Researcher: The target is a DUF3303 domain-containing protein from the TACK group: MRYVLITKPYGDPSRDEVVKAMGIAKRIVENPESAVPNAKLLFAYAGKAKPEFYTAWEASDPEGLAEEFLKFTPLGFHTELLPVESLDEWLARFI

The starting nanobody, numbered sequentially, is: QVQLVESGGGLVQAGGSLRLSCAASGFIKRILAFRWYRQAPGKEREWVAAIMGRKGEIYYADSVKGRFTISRDNAKNTVYLQMNSLKPEDTAVYYCNVEAFTPDNAMLAYWGQGTQVTVSA

Predicted structure:
């Protein structure tokens, strides 16, 4: 199953908190299997207009995937996790 | 869908205590994180405390460490903030925030309406 995760700040995180969040994001991009075990990273993007991160994963355990993203919580960020499918898959159910 | 109701705010003298509560209800499979935020007039919303994960790991902002205690009751989907040794600078609207799994395996963020805390000198 595929999931899109949206990680964004609430309020104004401190400079130190932003630097630590960047460190976590770096580990995810550079070695995703080590950062999030039992999930496959499909894409990772940072917002250019907002200080948000967008990741997509293939995973069988969405609660375990979400637990790994709770590491951002002490840094003033939170994560939403959305089950998704490709647009082709979605359209195939209606054609 | 999911509703959060904060309570326990009020007016208190400096050095006093208050206990905030936030009860979550609705289409909830599991709450993975509870958070408290606050917003003073003319300021940005500030993170205060969190209790999160299956094991209930707890985190505090430096400004409240040693004075505030977060706890939860998973059976009631309720989080508490015990605020001791209150200072005038703690005056704010306090907001509850949760990240909750719905039965359809989405995890979404929800906010309460806020409860006013006023600490007089």
């Amino acid at each position: 199953m595929r999931y899109v995760l949206i990680t964004k700040p609430y309020g104004d995180p401190s400079r130190d908190e932003v630097v630590k969040a960047m460190g976590i994001a770096k580990r995810i991009v550079e070695n995703p299997e080590s950062a999030v075990p039992n999930a496959k990273l499909l894409f990772a993007y940072a917002g250019k207009a907002k200080p948000e991160f967008y990741t997509a994963w293939e995973a069988s355990d969405p609660e375990g995937l979400a637990e790994e993203f709770l590491k951002f919580t002490p840094l003033g960020f939170h994560t939403e996790l959305l089950p998704v499918e490709s647009l082709d898959e979605w359209l195939a159910r209606f054609i | 869908q999911v509703q959060l109701v904060e309570s326990g705010g009020g007016l208190v003298q400096a050095g006093g205590s208050l206990r905030l509560s936030c009860a979550a209800s609705g289409f909830i499979k599991r709450i993975l994180a509870f958070r408290w935020y606050r917003q003073a007039p003319g300021k940005e919303r500030e993170w205060v405390a969190a209790i999160m994960g299956r094991k209930g790991e707890i985190y505090y902002a430096d400004s409240v460490k040693g004075r505030f205690t977060i706890s939860r009751d998973n059976a009631k989907n309720t989080v508490y903030l015990q605020m001791n040794s209150l200072k005038p600078e703690d005056t704010a609207v306090y907001y509850c925030n949760v990240e909750a799994f719905t039965p359809d395996n989405a995890m979404l963020a929800y906010w309460g309406q806020g409860t006013q805390v006023t600490v007089s000198a």

Modeller: All structures and binding outcomes here are computed, and none has been checked by experiment.

Researcher: Take A33V+M52I+M107L. In CDR1, A33 grazes target L70. In CDR2, M52 rests on target L70, T73 and P74. In CDR3, M107 lies against target A66, T79 and L81. Does this favour binding or disfavour it?

Modeller: Favours it, by prediction, so this becomes the baseline. V33 brushes target L70 and T73, I52 settles on T73, and L107 retains packing and a backbone hydrogen bond with target L81. Branched side chains may suit these nonpolar patches, though the thinner contacts don't explain the gain.

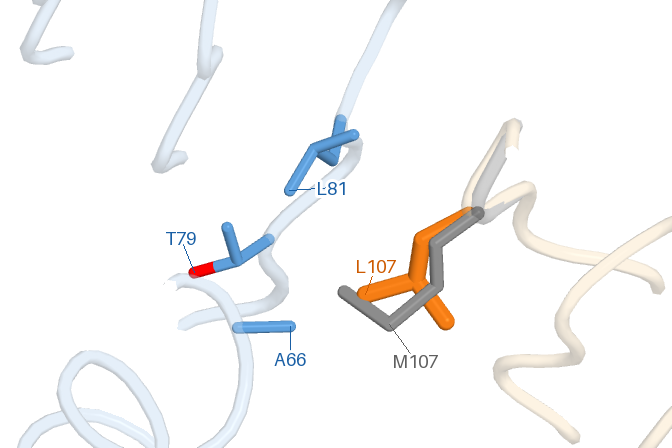
M107L beside target A66, T79 and L81, with the old side chain gray, the new one orange and target residues blue. In every panel, a dashed line is a polar contact in that particular model; some don't hold up in repeat predictions, and the text doesn't count them.

Researcher: In CDR3, A106 touches target P83, while A109 meets target E80 through packing and a backbone hydrogen bond. A106T+A109P: keep or toss?

Modeller: Keep; predicted binding improves, making this the baseline. T106 skims target L81, L82 and P83. P109 still rests on target E80, without the hydrogen bond. Proline may help by stiffening the loop, but either edit could be responsible.

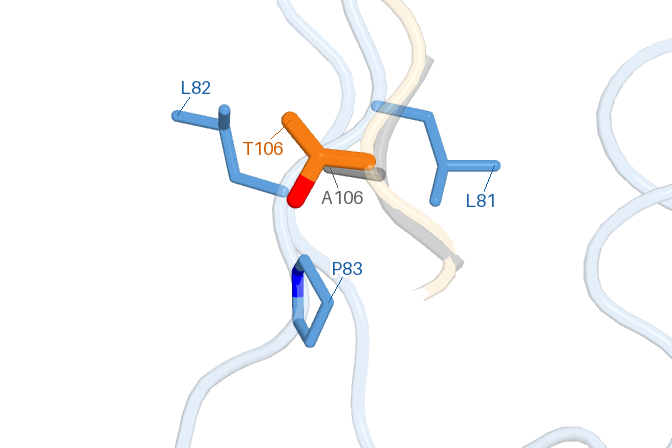
A106T beside target L81, L82 and P83.

Researcher: Would L32I+I52F+E99H be worth adopting? L32 in CDR1 contacts target A66, E67 and L70; I52 covers target L70, T73 and P74; E99 in CDR3 hydrogen-bonds to target H78.

Modeller: No, modelled binding declines sharply. I32 trades target A66 for E63, and F52 leaves target T73 and P74 for K71. H99 packs on target H78, but binder R35 stops hydrogen-bonding there. Uncovering T73 and P74 may contribute.

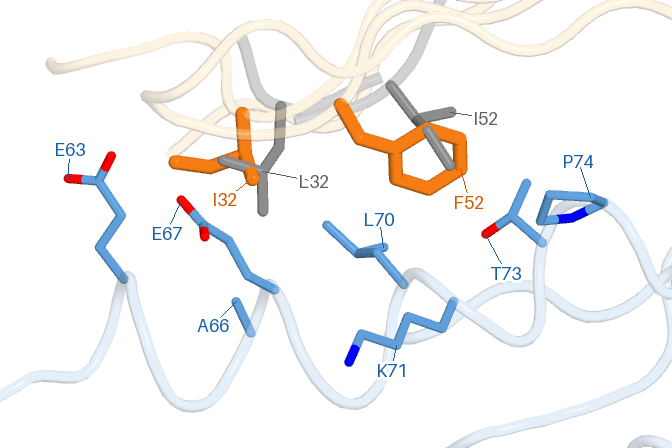
I52F and L32I beside target E63, A66, E67, L70, K71, T73 and P74.

Researcher: R35 in CDR1 hydrogen-bonds to target F77 and H78, R54 in CDR2 forms salt bridges with target E63 and E67, and L107 sits on target L81. Does R35K+R54T+L107I help or hurt?

Modeller: It hurts badly in the predictions. K35 turns to target Y10, T54 offers only a hydrogen bond to target E67, and I107 holds target L81 while adding A66. Removing positive charge beside the acidic helix is a plausible cost.

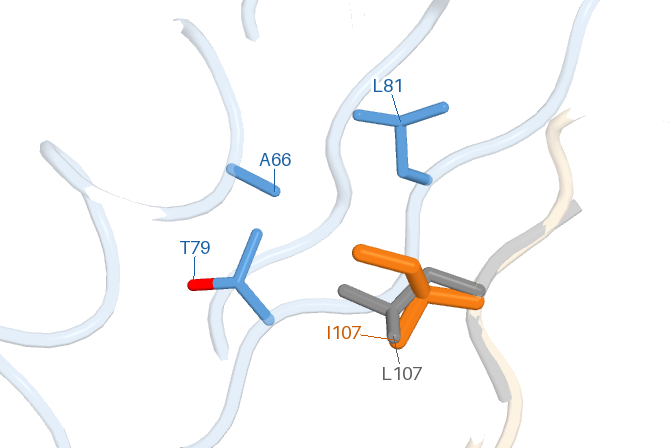
L107I beside target A66, T79 and L81.

Researcher: K29 in CDR1 makes a salt bridge with target E63, and Y59 in CDR2 leans on target P74. K29T+Y59F: keep or toss?

Modeller: Either. Predicted binding is about the same, so the baseline stays. T29 makes no lasting contact, while F59 still meets target P74. Both the lysine's salt bridge and the tyrosine's hydroxyl look dispensable.

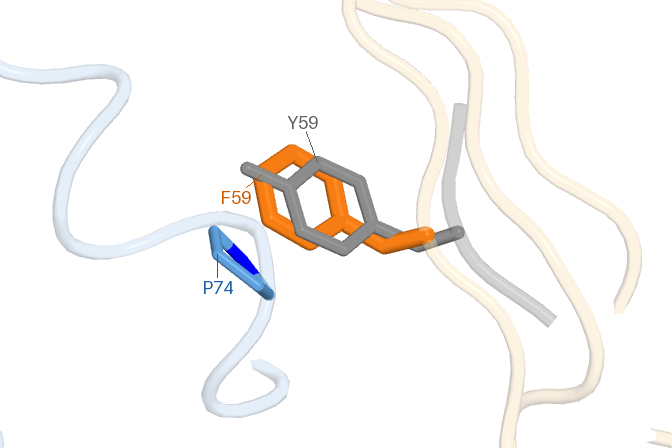
Y59F beside target P74.

Researcher: Is K29Y+L108I worth keeping? K29 pairs with target E63, and L108 in CDR3 lies against target E80.

Modeller: No, computed binding falls steeply. Neither new residue holds onto the target, and framework R45 loses target Y10. Since the K29 salt bridge seemed expendable, I suspect tyrosine's bulk or isoleucine's branching near the backbone.

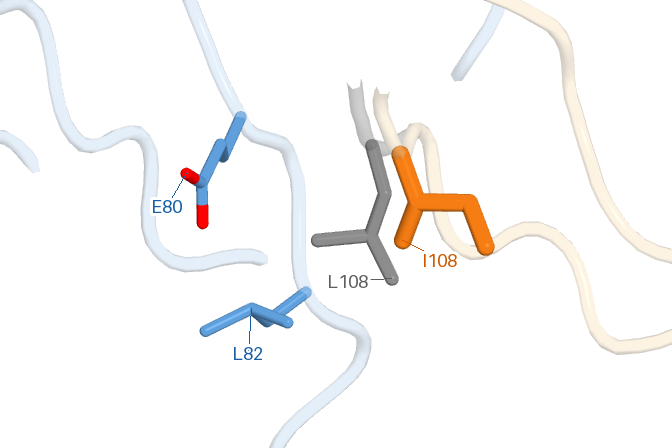
L108I beside target E80 and L82.

Researcher: I52 spans target L70, T73 and P74, and R54 pairs with target E63 and E67. Does I52M+R54Y favour binding?

Modeller: It disfavours it, according to the model. M52 keeps target L70 and T73 but misses P74, and Y54 only skims target E67. Tyrosine cannot replace arginine's charge pairing, which probably matters here.

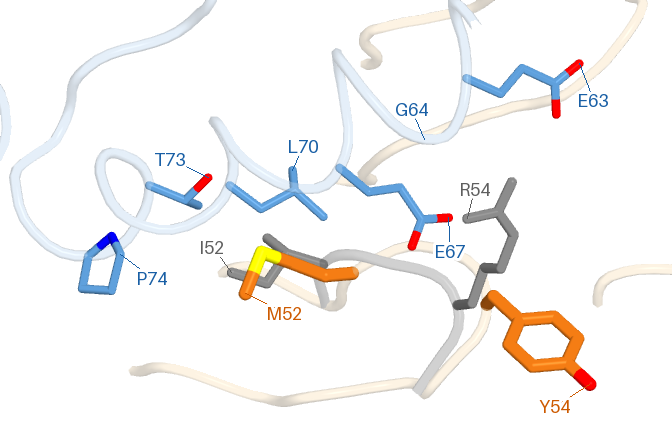
I52M and R54Y beside target E63, G64, E67, L70, T73 and P74.

Researcher: F101 in CDR3 nestles among target P62, E63, A66 and L81, while L108 touches target E80. F101D+L108N: keep or toss?

Modeller: Toss; the prediction is far worse, and the mutant has no reliable placement on the target. Its contacts are therefore unknown, but aspartate would bring negative charge near target E63, and both edits remove hydrophobic surface.

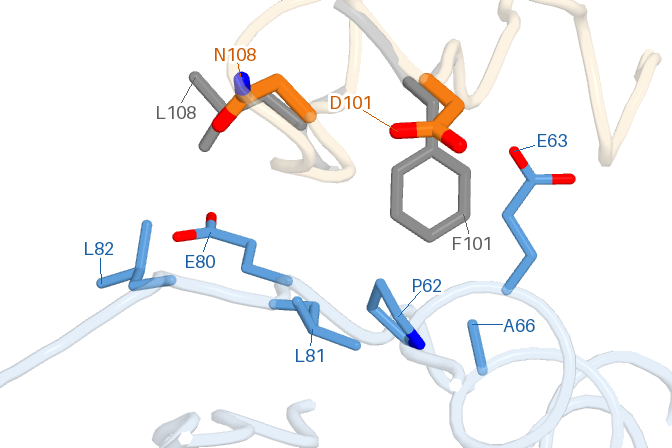
F101D and L108N, laid onto the baseline's pose, beside target P62, E63, A66, E80, L81 and L82.

Researcher: Would F101S+L107S be worth adopting? Both original side chains press on target L81, with F101 also reaching P62, E63 and A66.

Modeller: No, expected binding drops heavily. S101 has no stable contact, and S107 keeps only the backbone hydrogen bond to target L81. Serines are probably too small and polar to cover this patch.

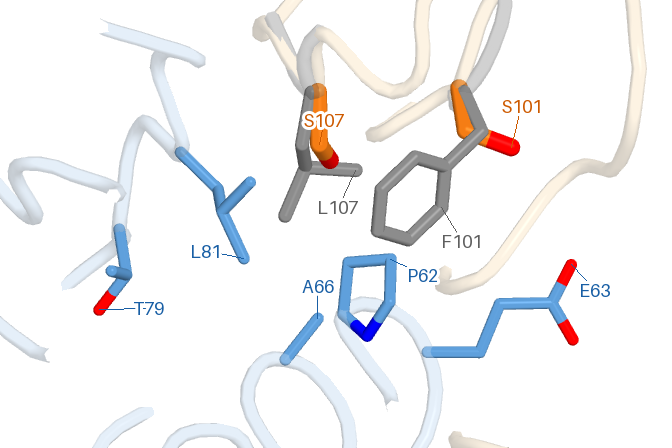
L107S and F101S beside target P62, E63, A66, T79 and L81.

Researcher: R54 engages target E63 and E67, N105 in CDR3 touches target P62, and L107 rests on target L81. Does R54S+N105D+L107R help or hurt?

Modeller: It hurts greatly, as modelled. S54 scarcely reaches target E67, and D105 stays on target P62. R107 gains hydrogen bonds to the backbone of target A66 and T79, but binder L32 loses A66 and L70. Arginine may crowd that hydrophobic area, compounding the lost salt bridges.

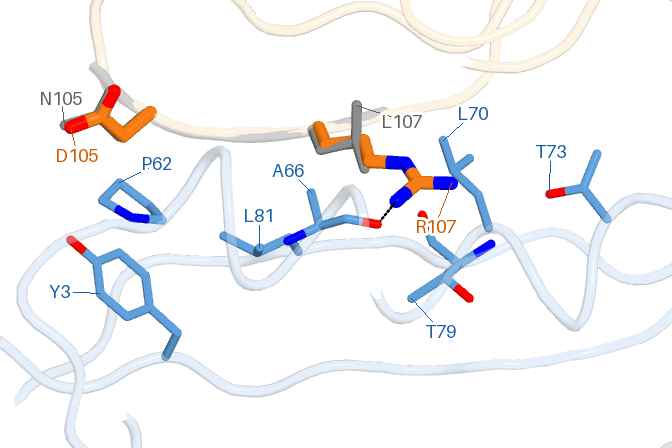
L107R and N105D beside target Y3, P62, A66, L70, T73, T79 and L81.

Researcher: R35 hydrogen-bonds to target H78 and the F77 backbone, while G53 in CDR2 just brushes target E67 and L70. R35P+G53R: keep or toss?

Modeller: Toss; predicted binding is much worse. P35 touches target Y10 instead, R53 finds no steady partner, and framework Y37 loses its hydrogen bond to target H78. Proline may distort the binder's strand, and replacing glycine may strain CDR2.

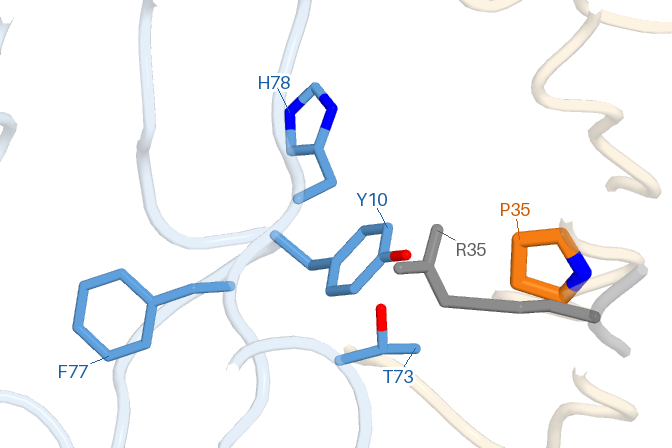
R35P beside target Y10, T73, F77 and H78.

Researcher: Is L32Y+V33E+T106I worth keeping? L32 contacts target A66, E67 and L70, V33 meets target T73, and T106 skims target L81, L82 and P83.

Modeller: No, computed binding declines severely. Y32 hydrogen-bonds to target E63 but leaves A66 and L70. E33 hydrogen-bonds to target T73 and lies against L70, while I106 rests on target P83. The new bonds may not repay placing a charge against nonpolar surface.

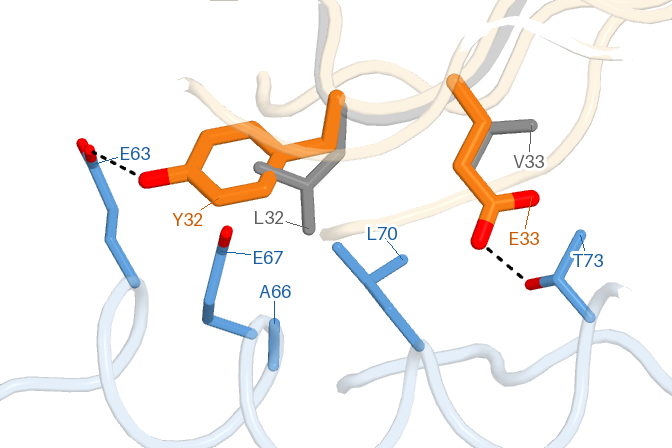
L32Y and V33E beside target E63, A66, E67, L70 and T73.

Researcher: E99 packs against and hydrogen-bonds to target H78, and D104 in CDR3 grazes target P83. Does E99D+D104A favour binding or disfavour it?

Modeller: Neither, the predictions suggest, so the baseline stands. A104 remains peripheral, the shorter D99 hardly reaches target H78, and binder R35 loses its hydrogen bonds to target F77 and H78. Those bonds appear less essential than they look.

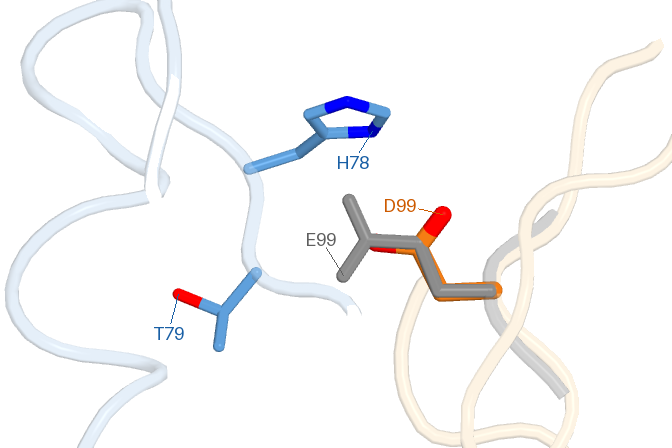
E99D beside target H78 and T79.

Researcher: F101 contacts target P62, E63, A66 and L81, T106 lies lightly near target P83, and L107 sits on L81. F101I+T106A+L107R: keep or toss?

Modeller: Toss; modelled binding worsens greatly. I101 touches only target E63, and A106 rests on target P83. R107 again bonds to the target backbone at A66 and T79 while binder L32 loses A66 and L70. That repetition casts suspicion on arginine, without isolating it.

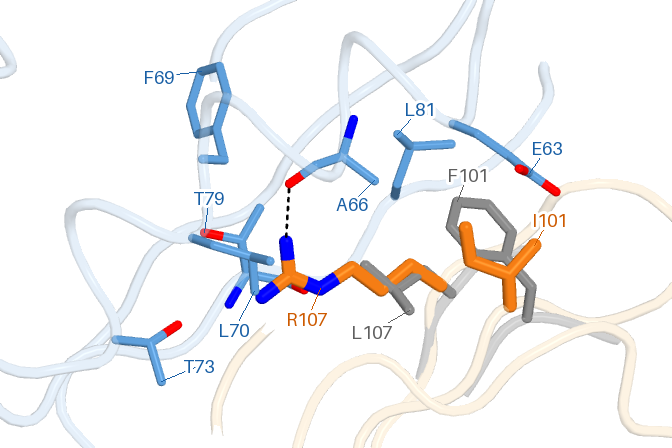
L107R and F101I beside target E63, A66, F69, L70, T73, T79 and L81.

Researcher: Would F101R+N105I be worth adopting? Both original residues touch target P62, and F101 also covers E63, A66 and L81.

Modeller: No, predicted binding falls a long way. R101 forms a salt bridge with target E63 as binder K29 loses its own, and I105 moves to target Y3. The charge pairing may merely be exchanged, at the cost of nonpolar cover.

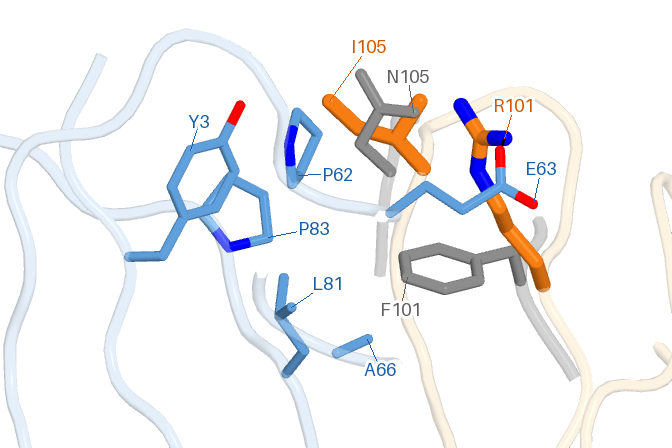
F101R and N105I beside target Y3, P62, E63, A66, L81 and P83.

Researcher: I52 lies across target L70, T73 and P74, and F101 sits among target P62, E63, A66 and L81. Does I52Y+F101L help or hurt?

Modeller: It helps, by prediction, and becomes the baseline. Y52 preserves contact with target L70, T73 and P74, whereas the earlier F52 slid away. L101 touches only target E63, so the phenylalanine's wider packing is apparently not required. The contacts don't reveal which edit brings the gain.

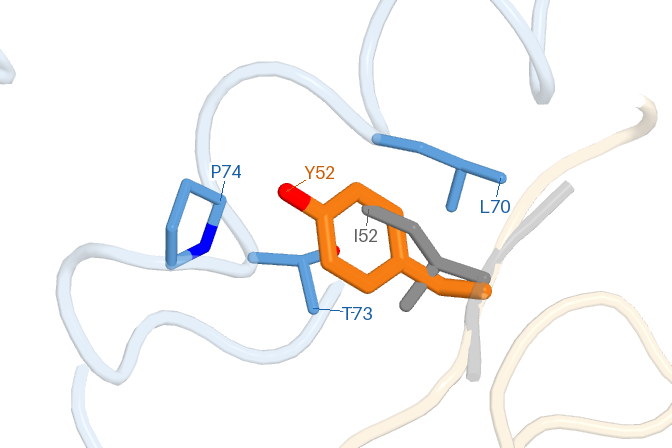
I52Y beside target L70, T73 and P74.

Researcher: Which design is best overall?

Modeller: That last mutant, which carries A33V+M52Y+F101L+A106T+M107L+A109P relative to the start. It is predicted to bind far better, with a confidently modelled interface: QVQLVESGGGLVQAGGSLRLSCAASGFIKRILVFRWYRQAPGKEREWVAAIYGRKGEIYYADSVKGRFTISRDNAKNTVYLQMNSLKPEDTAVYYCNVEALTPDNTLLPYWGQGTQVTVSA

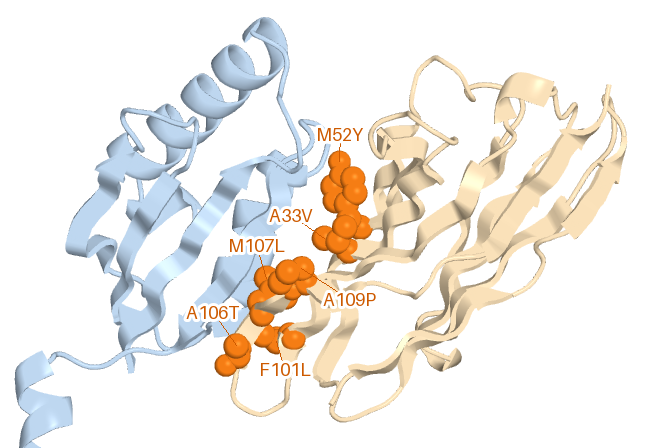
The whole final complex, with the target pale blue, the binder pale orange and side chains that differ from the start as orange spheres.

Researcher: What does this target want from a binder?

Modeller: The predictions favour hydrophobic cover with positive charge alongside, though grouped edits make individual preferences tentative. Binder L32, V33 and Y52 cover the target's A66, L70, T73 and P74. L107 packs on target L81 and pairs with its backbone, while L108 and P109 lie against target E80. Position 101 seems to suit leucine or phenylalanine.

Binder R30 and R54 face the target's acidic E63 and E67, and every mutant replacing R54 is predicted to be worse. Binder R35, Y37 and E99 surround target H78, although individual hydrogen bonds there seem negotiable, as does the K29 salt bridge.

The predictions argue against charged or small polar residues at binder 101 and 107, acid at 33, proline at 35, and giving up leucine at 32 or 108. Extra hydrogen bonds do not appear to compensate for disturbed packing.